User: A loop phenylalanine stands out on this target, a UPF0506 domain-containing protein from Schistosomatidae. How does my nanobody meet it?

Target: MYINTPVDALQCRKLNESCSKTVFSRCCDNLVCKMGGVNKCVKCLDFGDTCIKSSECCHGKCRLFACKNIK

Starting binder: QVQLVESGGGLVQPGGSLRLSCAASRSLSNYPYVGWYRQAPGKERESVASHITGEPPTYADSVKGRFTISRDNAKNTVYLQMNSLKPEDTAVYYCTTLDFRRGLPSWGQGTQVTVSS

Predicted structure:
Amino acid sequence: MYINTPVDALQCRKLNESCSKTVFSRCCDNLVCKMGGVNKCVKCLDFGDTCIKSSECCHGKCRLFACKNIK
Amino acid sequence: QVQLVESGGGLVQPGGSLRLSCAASRSLSNYPYVGWYRQAPGKERESVASHITGEPPTYADSVKGRFTISRDNAKNTVYLQMNSLKPEDTAVYYCTTLDFRRGLPSWGQGTQVTVSS
Repeated sequence: MYINTPVDALQCRKLNESCSKTVFSRCCDNLVCKMGGVNKCVKCLDFGDTCIKSSECCHGKCRLFACKNIK
Repeated sequence: QVQLVESGGGLVQPGGSLRLSCAASRSLSNYPYVGWYRQAPGKERESVASHITGEPPTYADSVKGRFTISRDNAKNTVYLQMNSLKPEDTAVYYCTTLDFRRGLPSWGQGTQVTVSS
């Protein structure tokens, strides 16, 4: 993780802006990068969206890289 | 689509060690996320360890301190060093990558690890 560079300070991606899950195109705090097509920042991921961790899902849990309707 | 082939599984006694390898058919520099999952009989496949380039590795609580994920981009290989193995670690271990542009995972066929006295 690299912080406190001028680039990092200026360039987190806002809602609906293009993104990646890398530090150079990361979404601003509390947003997640939705993948699978035009990658853009969203508030959270819907069921079936590709995820890495459960905190990225609007509801449910992340299982096998997808948000699932489970507890 | 990248092909992943795991190796290094086997039968080991409790307290033993194994090192799993995962050879990738394409450059791992194009796959910032790599991970290891496992599936024991009668259980769901679960995350064991993962790494995203530029971030510290992440581990399941049950393996933290015992397992270490690493990668060697020159050899195009991901590793899982497993120490202090317990019978509860018995499972098929799967290597995985995630294509960040497409949002699509790739999985290996798995390697069996059996920890038994």

Model: The complexes are modelled, so structures and binding outcomes alike are predictions rather than measurements. Numbering is sequential along each chain, with no antibody scheme.

Target Phe65 is surrounded by binder Tyr33, Tyr37, Thr96, Leu98, Pro105 and Trp107. The binder's framework also covers target Leu64, and its Glu44 forms a salt bridge with target Arg63.

User: Binder Ile52 grazes the target's own Ile52. Binder Phe100 rests against target Lys21, Met35 and Ile52, with a backbone hydrogen bond to Asn39. Does Ile52→Trp with Phe100→Tyr bind more tightly or more loosely?

Model: More loosely, by prediction. No reliable pose emerges, so contacts cannot explain why. The starting design remains the current lead.

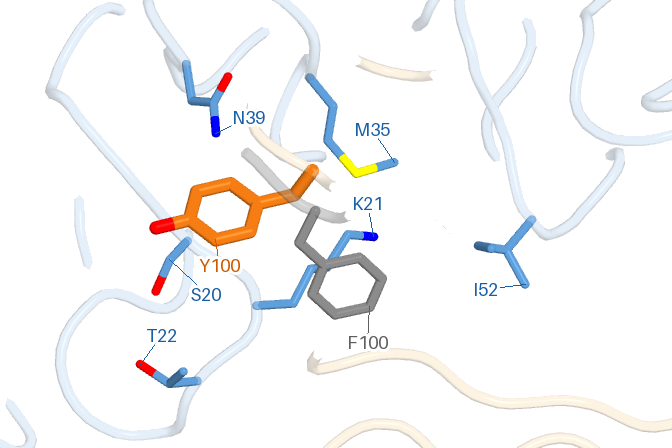
Phe100→Tyr (old side chain gray, new orange) near target Lys21, Met35, Asn39 and Ile52 (blue). Dashes in these pictures mark polar contacts in a single prediction; the text counts only contacts that most of the models share.

User: Binder Pro32, Glu55 and Arg102 only brush target Thr22, Lys21 and Gly36, respectively. Rate Pro32→Phe, Glu55→Tyr and Arg102→Thr together for affinity.

Model: Positive in the predictions, making this the current lead. Phe32 in CDR1 meets target Lys21, Thr22 and Met35, Tyr55 in CDR2 covers Thr22 and Val23, and Thr102 stays peripheral. Binder Thr53 gains a backbone hydrogen bond with target Val23, although Phe100 loses its earlier packing. The new rings plausibly bury surface their predecessors hardly reach.

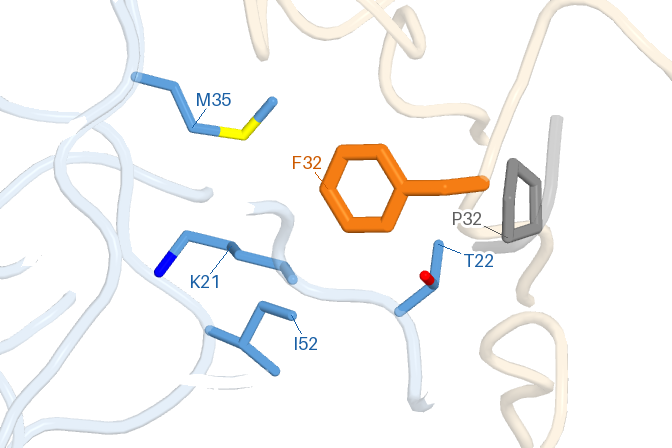
Pro32→Phe beside target Lys21, Thr22, Met35 and Ile52.

User: In CDR3, Phe100 now touches target Thr22, and Arg101 has a backbone hydrogen bond to target Asn39. What is your verdict on Phe100→Arg with Arg101→His?

Model: Favourable; predicted binding rises, and both carry forward. His101 keeps that bond, while Arg100 only skims the target. The contacts do not explain the gain.

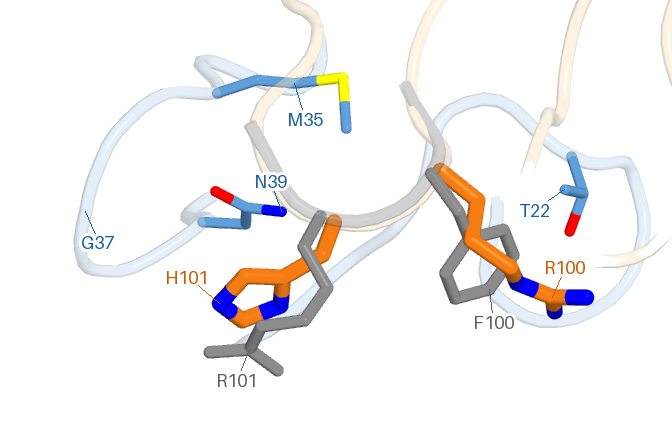
Phe100→Arg and Arg101→His near target Thr22, Met35 and Asn39.

User: Binder Thr53 touches target Thr22 and bonds to Val23, while binder Leu98 leans on target Phe65. What is the expected effect of Thr53→Pro with Leu98→Glu?

Model: It is expected to diminish binding greatly, with no dependable pose. Proline lacks a backbone NH, and glutamate brings charge to a nonpolar patch; either could be responsible.

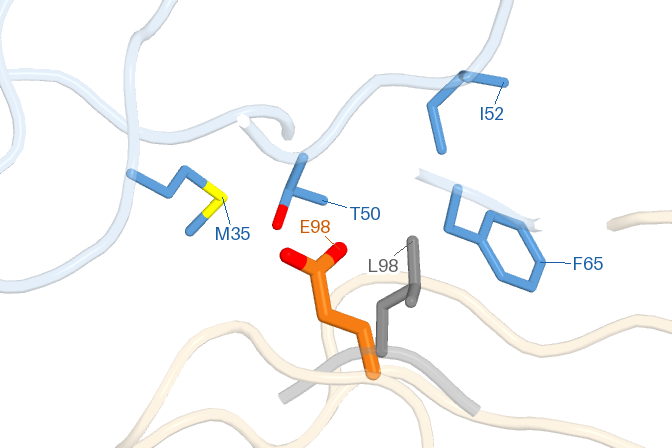
Leu98→Glu overlaid on the earlier pose, near target Thr50, Ile52 and Phe65.

User: Binder Phe32 contacts target Lys21, Met35 and Ile52, and His101 bonds to target Asn39. Is binding tighter or looser with Phe32→Pro and His101→Arg?

Model: Far looser, as modelled. Pro32 meets only target Thr22, and Arg101's backbone bonds to target Gly36 instead. Lost packing or a shifted CDR3 may account for it.

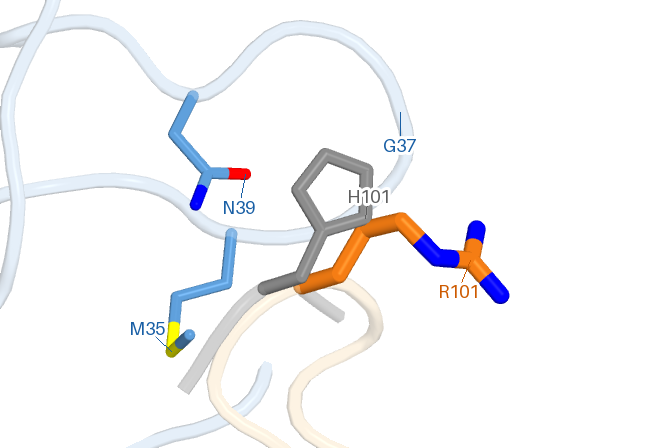
His101→Arg near target Met35, Gly37 and Asn39.

User: Binder Gly54 grazes target Val23 and Phe24, and Tyr55 covers target Thr22 and Val23. How do you rate Gly54→Asp with Tyr55→Leu?

Model: Negative for predicted affinity. Asp54 reaches target Val23, but Leu55 has no lasting contact and binder Thr53 loses its packing and bond, suggesting that CDR2 loosens.

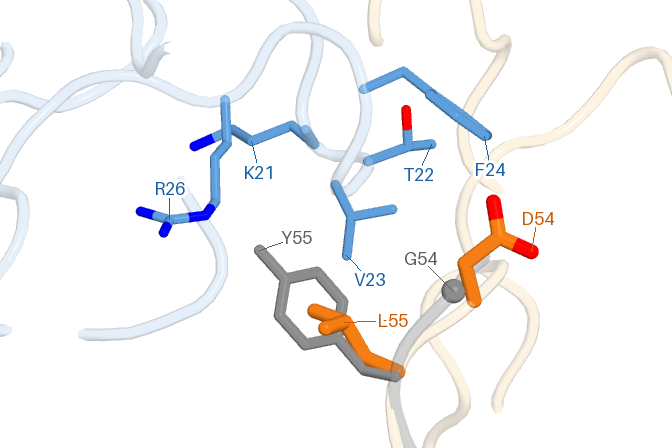
Gly54→Asp and Tyr55→Leu beside target Thr22, Val23 and Phe24.

User: With Tyr55 on target Thr22 and Val23, and Leu98 on target Phe65, what verdict do Tyr55→Phe and Leu98→Ile get?

Model: Unfavourable; computed binding goes down. Both keep their partners, and Ile98 adds target Thr50, so contacts offer no explanation. The missing hydroxyl or altered branching might matter.

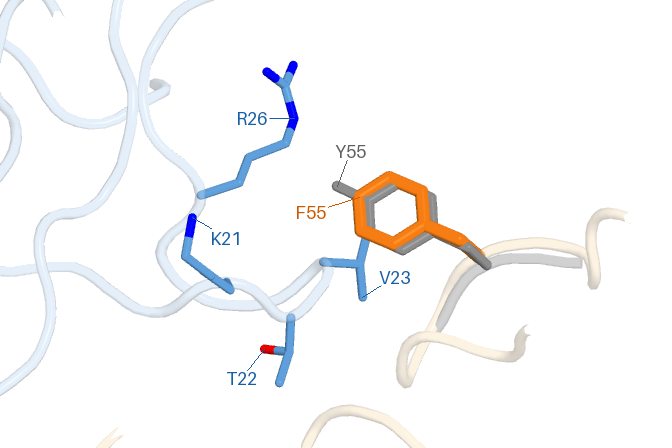
Tyr55→Phe near target Thr22, Val23 and Arg26.

User: Binder Tyr33 lies against target Ile52 and Phe65, Leu98 shares that phenylalanine, and Arg100 skims target Thr22, Met35 and Asn39. What should Tyr33→Phe, Leu98→Tyr and Arg100→Ile do?

Model: They are expected to weaken binding sharply. The variant cannot be placed confidently; perhaps tyrosine at 98 crowds target Phe65.

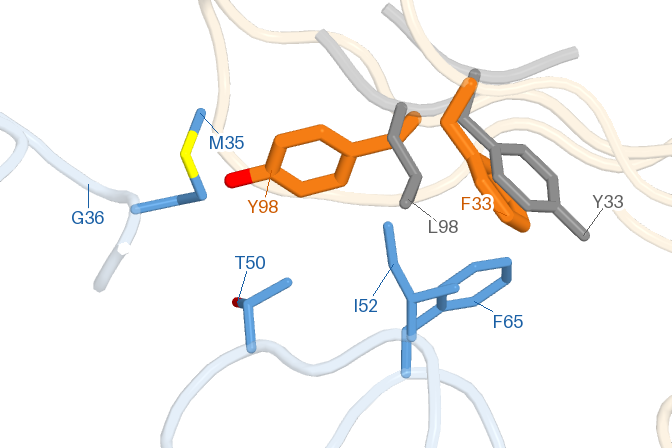
Leu98→Tyr and Tyr33→Phe near target Thr50, Ile52 and Phe65.

User: Starting from those same Tyr33 and Leu98 contacts, does Tyr33→Thr with Leu98→Tyr tighten or loosen binding?

Model: It loosens predicted binding greatly, again without a trustworthy pose. The shared Leu98→Tyr is suspect, though neither variant isolates it.

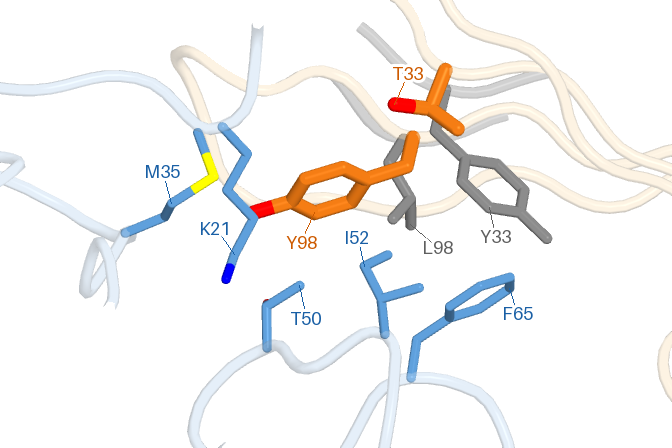
Leu98→Tyr and Tyr33→Thr overlaid on the earlier pose, near target Ile52 and Phe65.

User: Rate Thr53→Tyr with Leu98→Ile, where the threonine holds target Thr22 and Val23, and the leucine touches target Phe65.

Model: Strongly negative, by prediction. The pose is uncertain, and disturbing two parts of the interface at once may be too much.

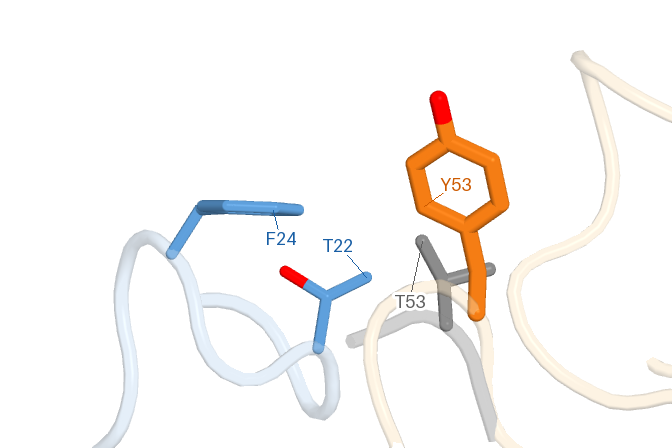
Thr53→Tyr overlaid on the earlier pose, beside target Thr22 and Phe24.

User: Binder Thr96 touches target Phe65, Asp99 brushes target Met35, and His101 bonds to target Asn39. Your verdict on Thr96→Trp, Asp99→Ala and His101→Ser?

Model: Very unfavourable; modelled binding falls steeply, with no settled pose. Tryptophan may not fit the crowded space around target Phe65.

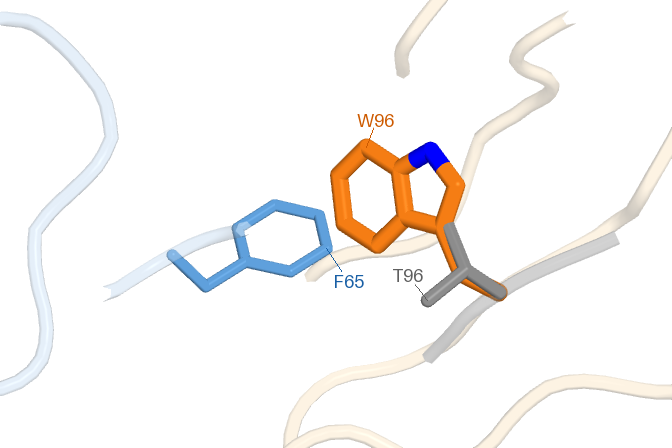
Thr96→Trp overlaid on the earlier pose, beside target Phe65.

User: Binder Gly54 and Tyr55 face target Thr22 through Phe24, and His101 bonds to target Asn39. What do you expect from Gly54→Leu, Tyr55→Ile and His101→Tyr?

Model: Much weaker predicted binding. Leu54 and Ile55 both reach target Val23, and Tyr101 keeps the bond, but binder Thr53 loses its hold. Replacing the flexible glycine may reshape CDR2.

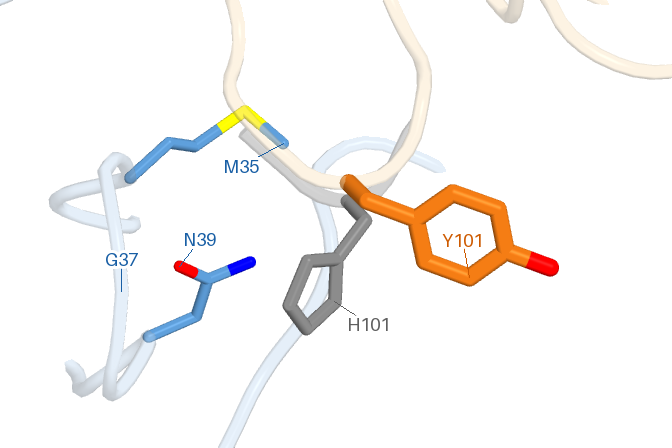
His101→Tyr near target Met35, Gly37 and Asn39.

User: Binder Phe32 sits on target Lys21, Met35 and Ile52, Tyr55 on target Thr22 and Val23, and Leu98 on target Phe65. Tighter or looser with Phe32→Trp, Tyr55→Trp and Leu98→Asn?

Model: Far looser in the predictions, with no credible pose. Oversized rings or a polar amide beside target Phe65 could each contribute.

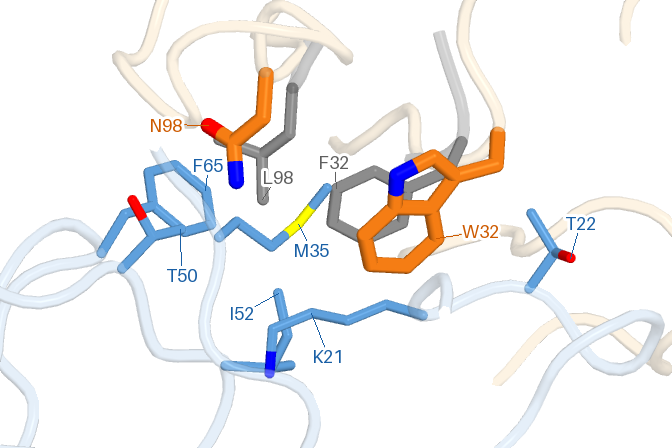
Phe32→Trp and Leu98→Asn overlaid on the earlier pose, near target Lys21, Met35 and Phe65.

User: Binder Thr53 holds target Thr22 and Val23, while Arg100 makes only glancing contact. Rate Thr53→Tyr with Arg100→Tyr.

Model: Negative for computed affinity. Both tyrosines meet target Thr22, and Tyr53 adds target Phe24 while keeping its backbone bond. The added contacts leave the decline unexplained.

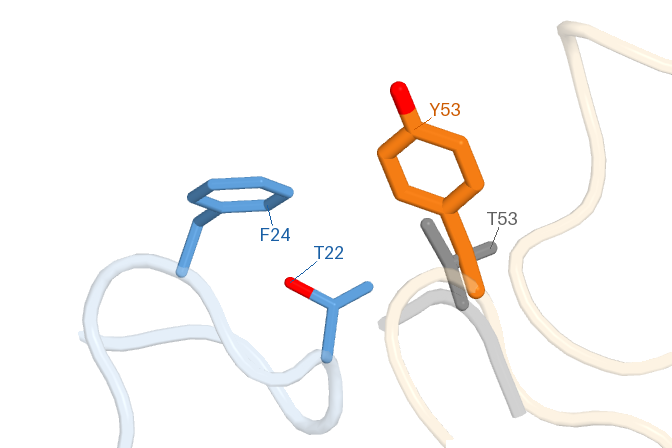
Thr53→Tyr beside target Thr22 and Phe24.

User: Binder Tyr33 covers target Ile52 and Phe65, while Thr53 and Tyr55 engage target Thr22 and Val23. What verdict for Tyr33→Phe, Thr53→Leu and Tyr55→Gly?

Model: Unfavourable; predicted binding drops a long way. Phe33 keeps both partners, but Leu53 lacks the backbone bond and Gly55 scarcely reaches target Val23, so CDR2 is the likelier cause.

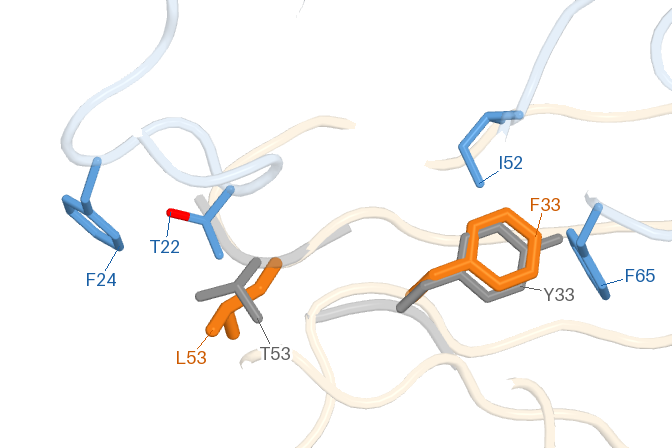
Thr53→Leu and Tyr33→Phe near target Thr22, Phe24, Ile52 and Phe65.

User: Binder Phe32 contacts target Lys21, Met35 and Ile52, and Arg100 skims target Thr22, Met35 and Asn39. What is expected of Phe32→Leu with Arg100→Leu?

Model: The pair is expected to enhance binding, and this variant becomes the current lead. Leu100 nestles against target Lys21 and Thr22, bonding backbone to backbone with Lys21. Binder Tyr31 gains target Phe24, Leu98 gains target Thr50, and His101 gains target Ser20. These additions apparently outweigh Leu32's lack of steady contact and a reduced CDR2 grip, including Thr53's lost bond.

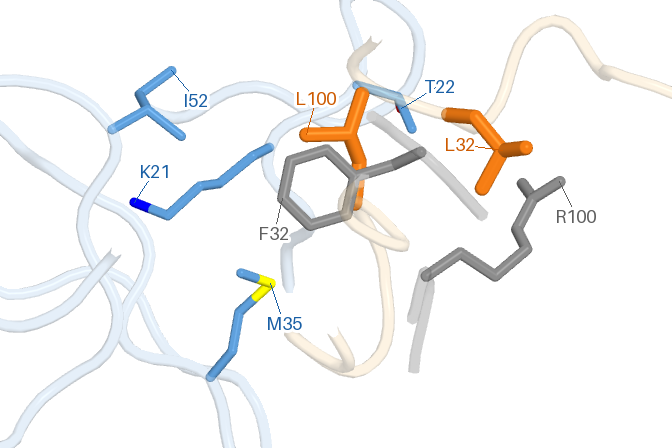
Arg100→Leu and Phe32→Leu near target Lys21, Thr22, Met35 and Ile52.

User: Binder Leu100 now holds target Lys21 and Thr22, and His101 engages target Ser20, Thr22 and Asn39. Does Leu100→Phe with His101→Arg bind more tightly or more loosely?

Model: Much more loosely, as computed. Phe100 touches more residues but lacks the bond to target Lys21, while Arg101 keeps the bond to target Asn39 without histidine's packing. Fit against this loop may matter more than breadth of contact.

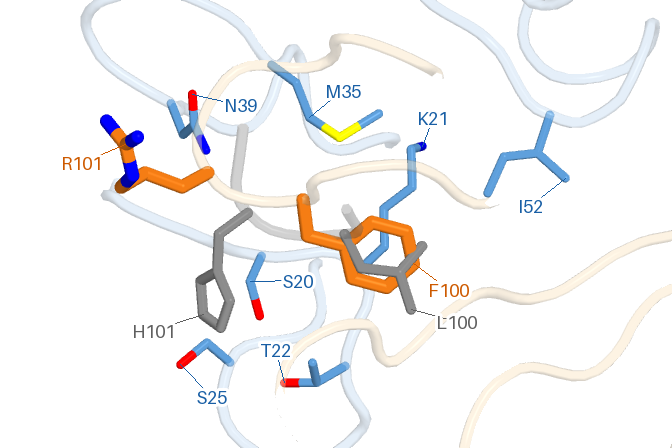
Leu100→Phe and His101→Arg near target Ser20, Lys21, Thr22 and Asn39.

User: Binder Thr97 grazes target Phe65, and Leu98 spans target Thr50 and Phe65. Rate Thr97→Phe with Leu98→Val.

Model: Strongly negative for predicted affinity. Phe97 finds no stable partner, Val98 keeps only target Phe65, and binder Leu100 lets go of target Lys21. The mutations may displace the CDR3 loop.

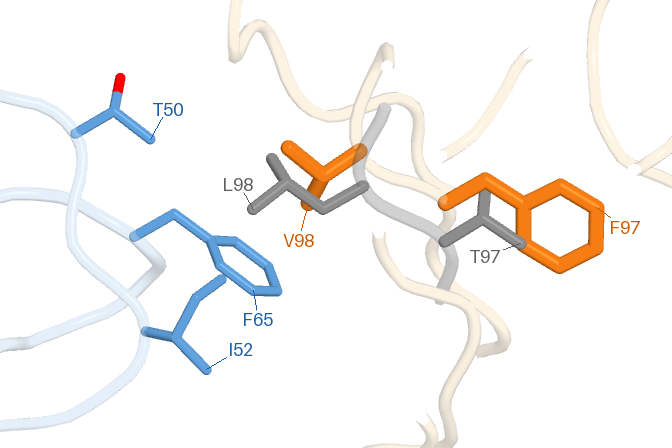
Leu98→Val and Thr97→Phe near target Thr50, Ile52 and Phe65.

User: Which design is best overall?

Model: The current lead, which carries Pro32→Leu, Glu55→Tyr, Phe100→Leu, Arg101→His and Arg102→Thr. It is predicted to bind far better than the start, with a confidently modelled interface.

Final binder: QVQLVESGGGLVQPGGSLRLSCAASRSLSNYLYVGWYRQAPGKERESVASHITGYPPTYADSVKGRFTISRDNAKNTVYLQMNSLKPEDTAVYYCTTLDLHTGLPSWGQGTQVTVSS

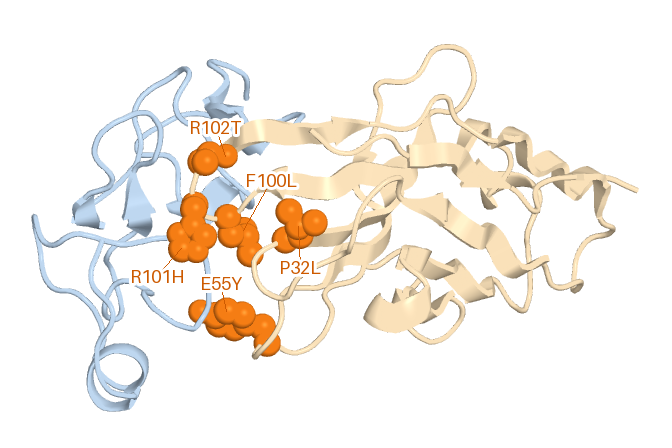
The final complex, with the target pale blue, the binder pale orange and side chains that differ from the start as orange spheres.

User: What does this target want from a binder?

Model: The predictions favour a snug, largely nonpolar cradle for target Leu64 and Phe65: aromatic Tyr33, Tyr37 and Trp107, compact Thr96 and Pro105, and Leu98. Along target Ser20 to Phe24, they favour binder tyrosines at 31 and 55, aliphatic Leu100 and the small ring of His101, with backbone hydrogen bonds to target Lys21 and Asn39.

They disfavour variants that replace binder Leu98, Tyr33, Tyr55, Thr53 or His101, or add bulk at 54, 96 or 97. Because the mutations come in groups, each single-position preference is an inference, and extra contacts alone do not ensure better predicted binding.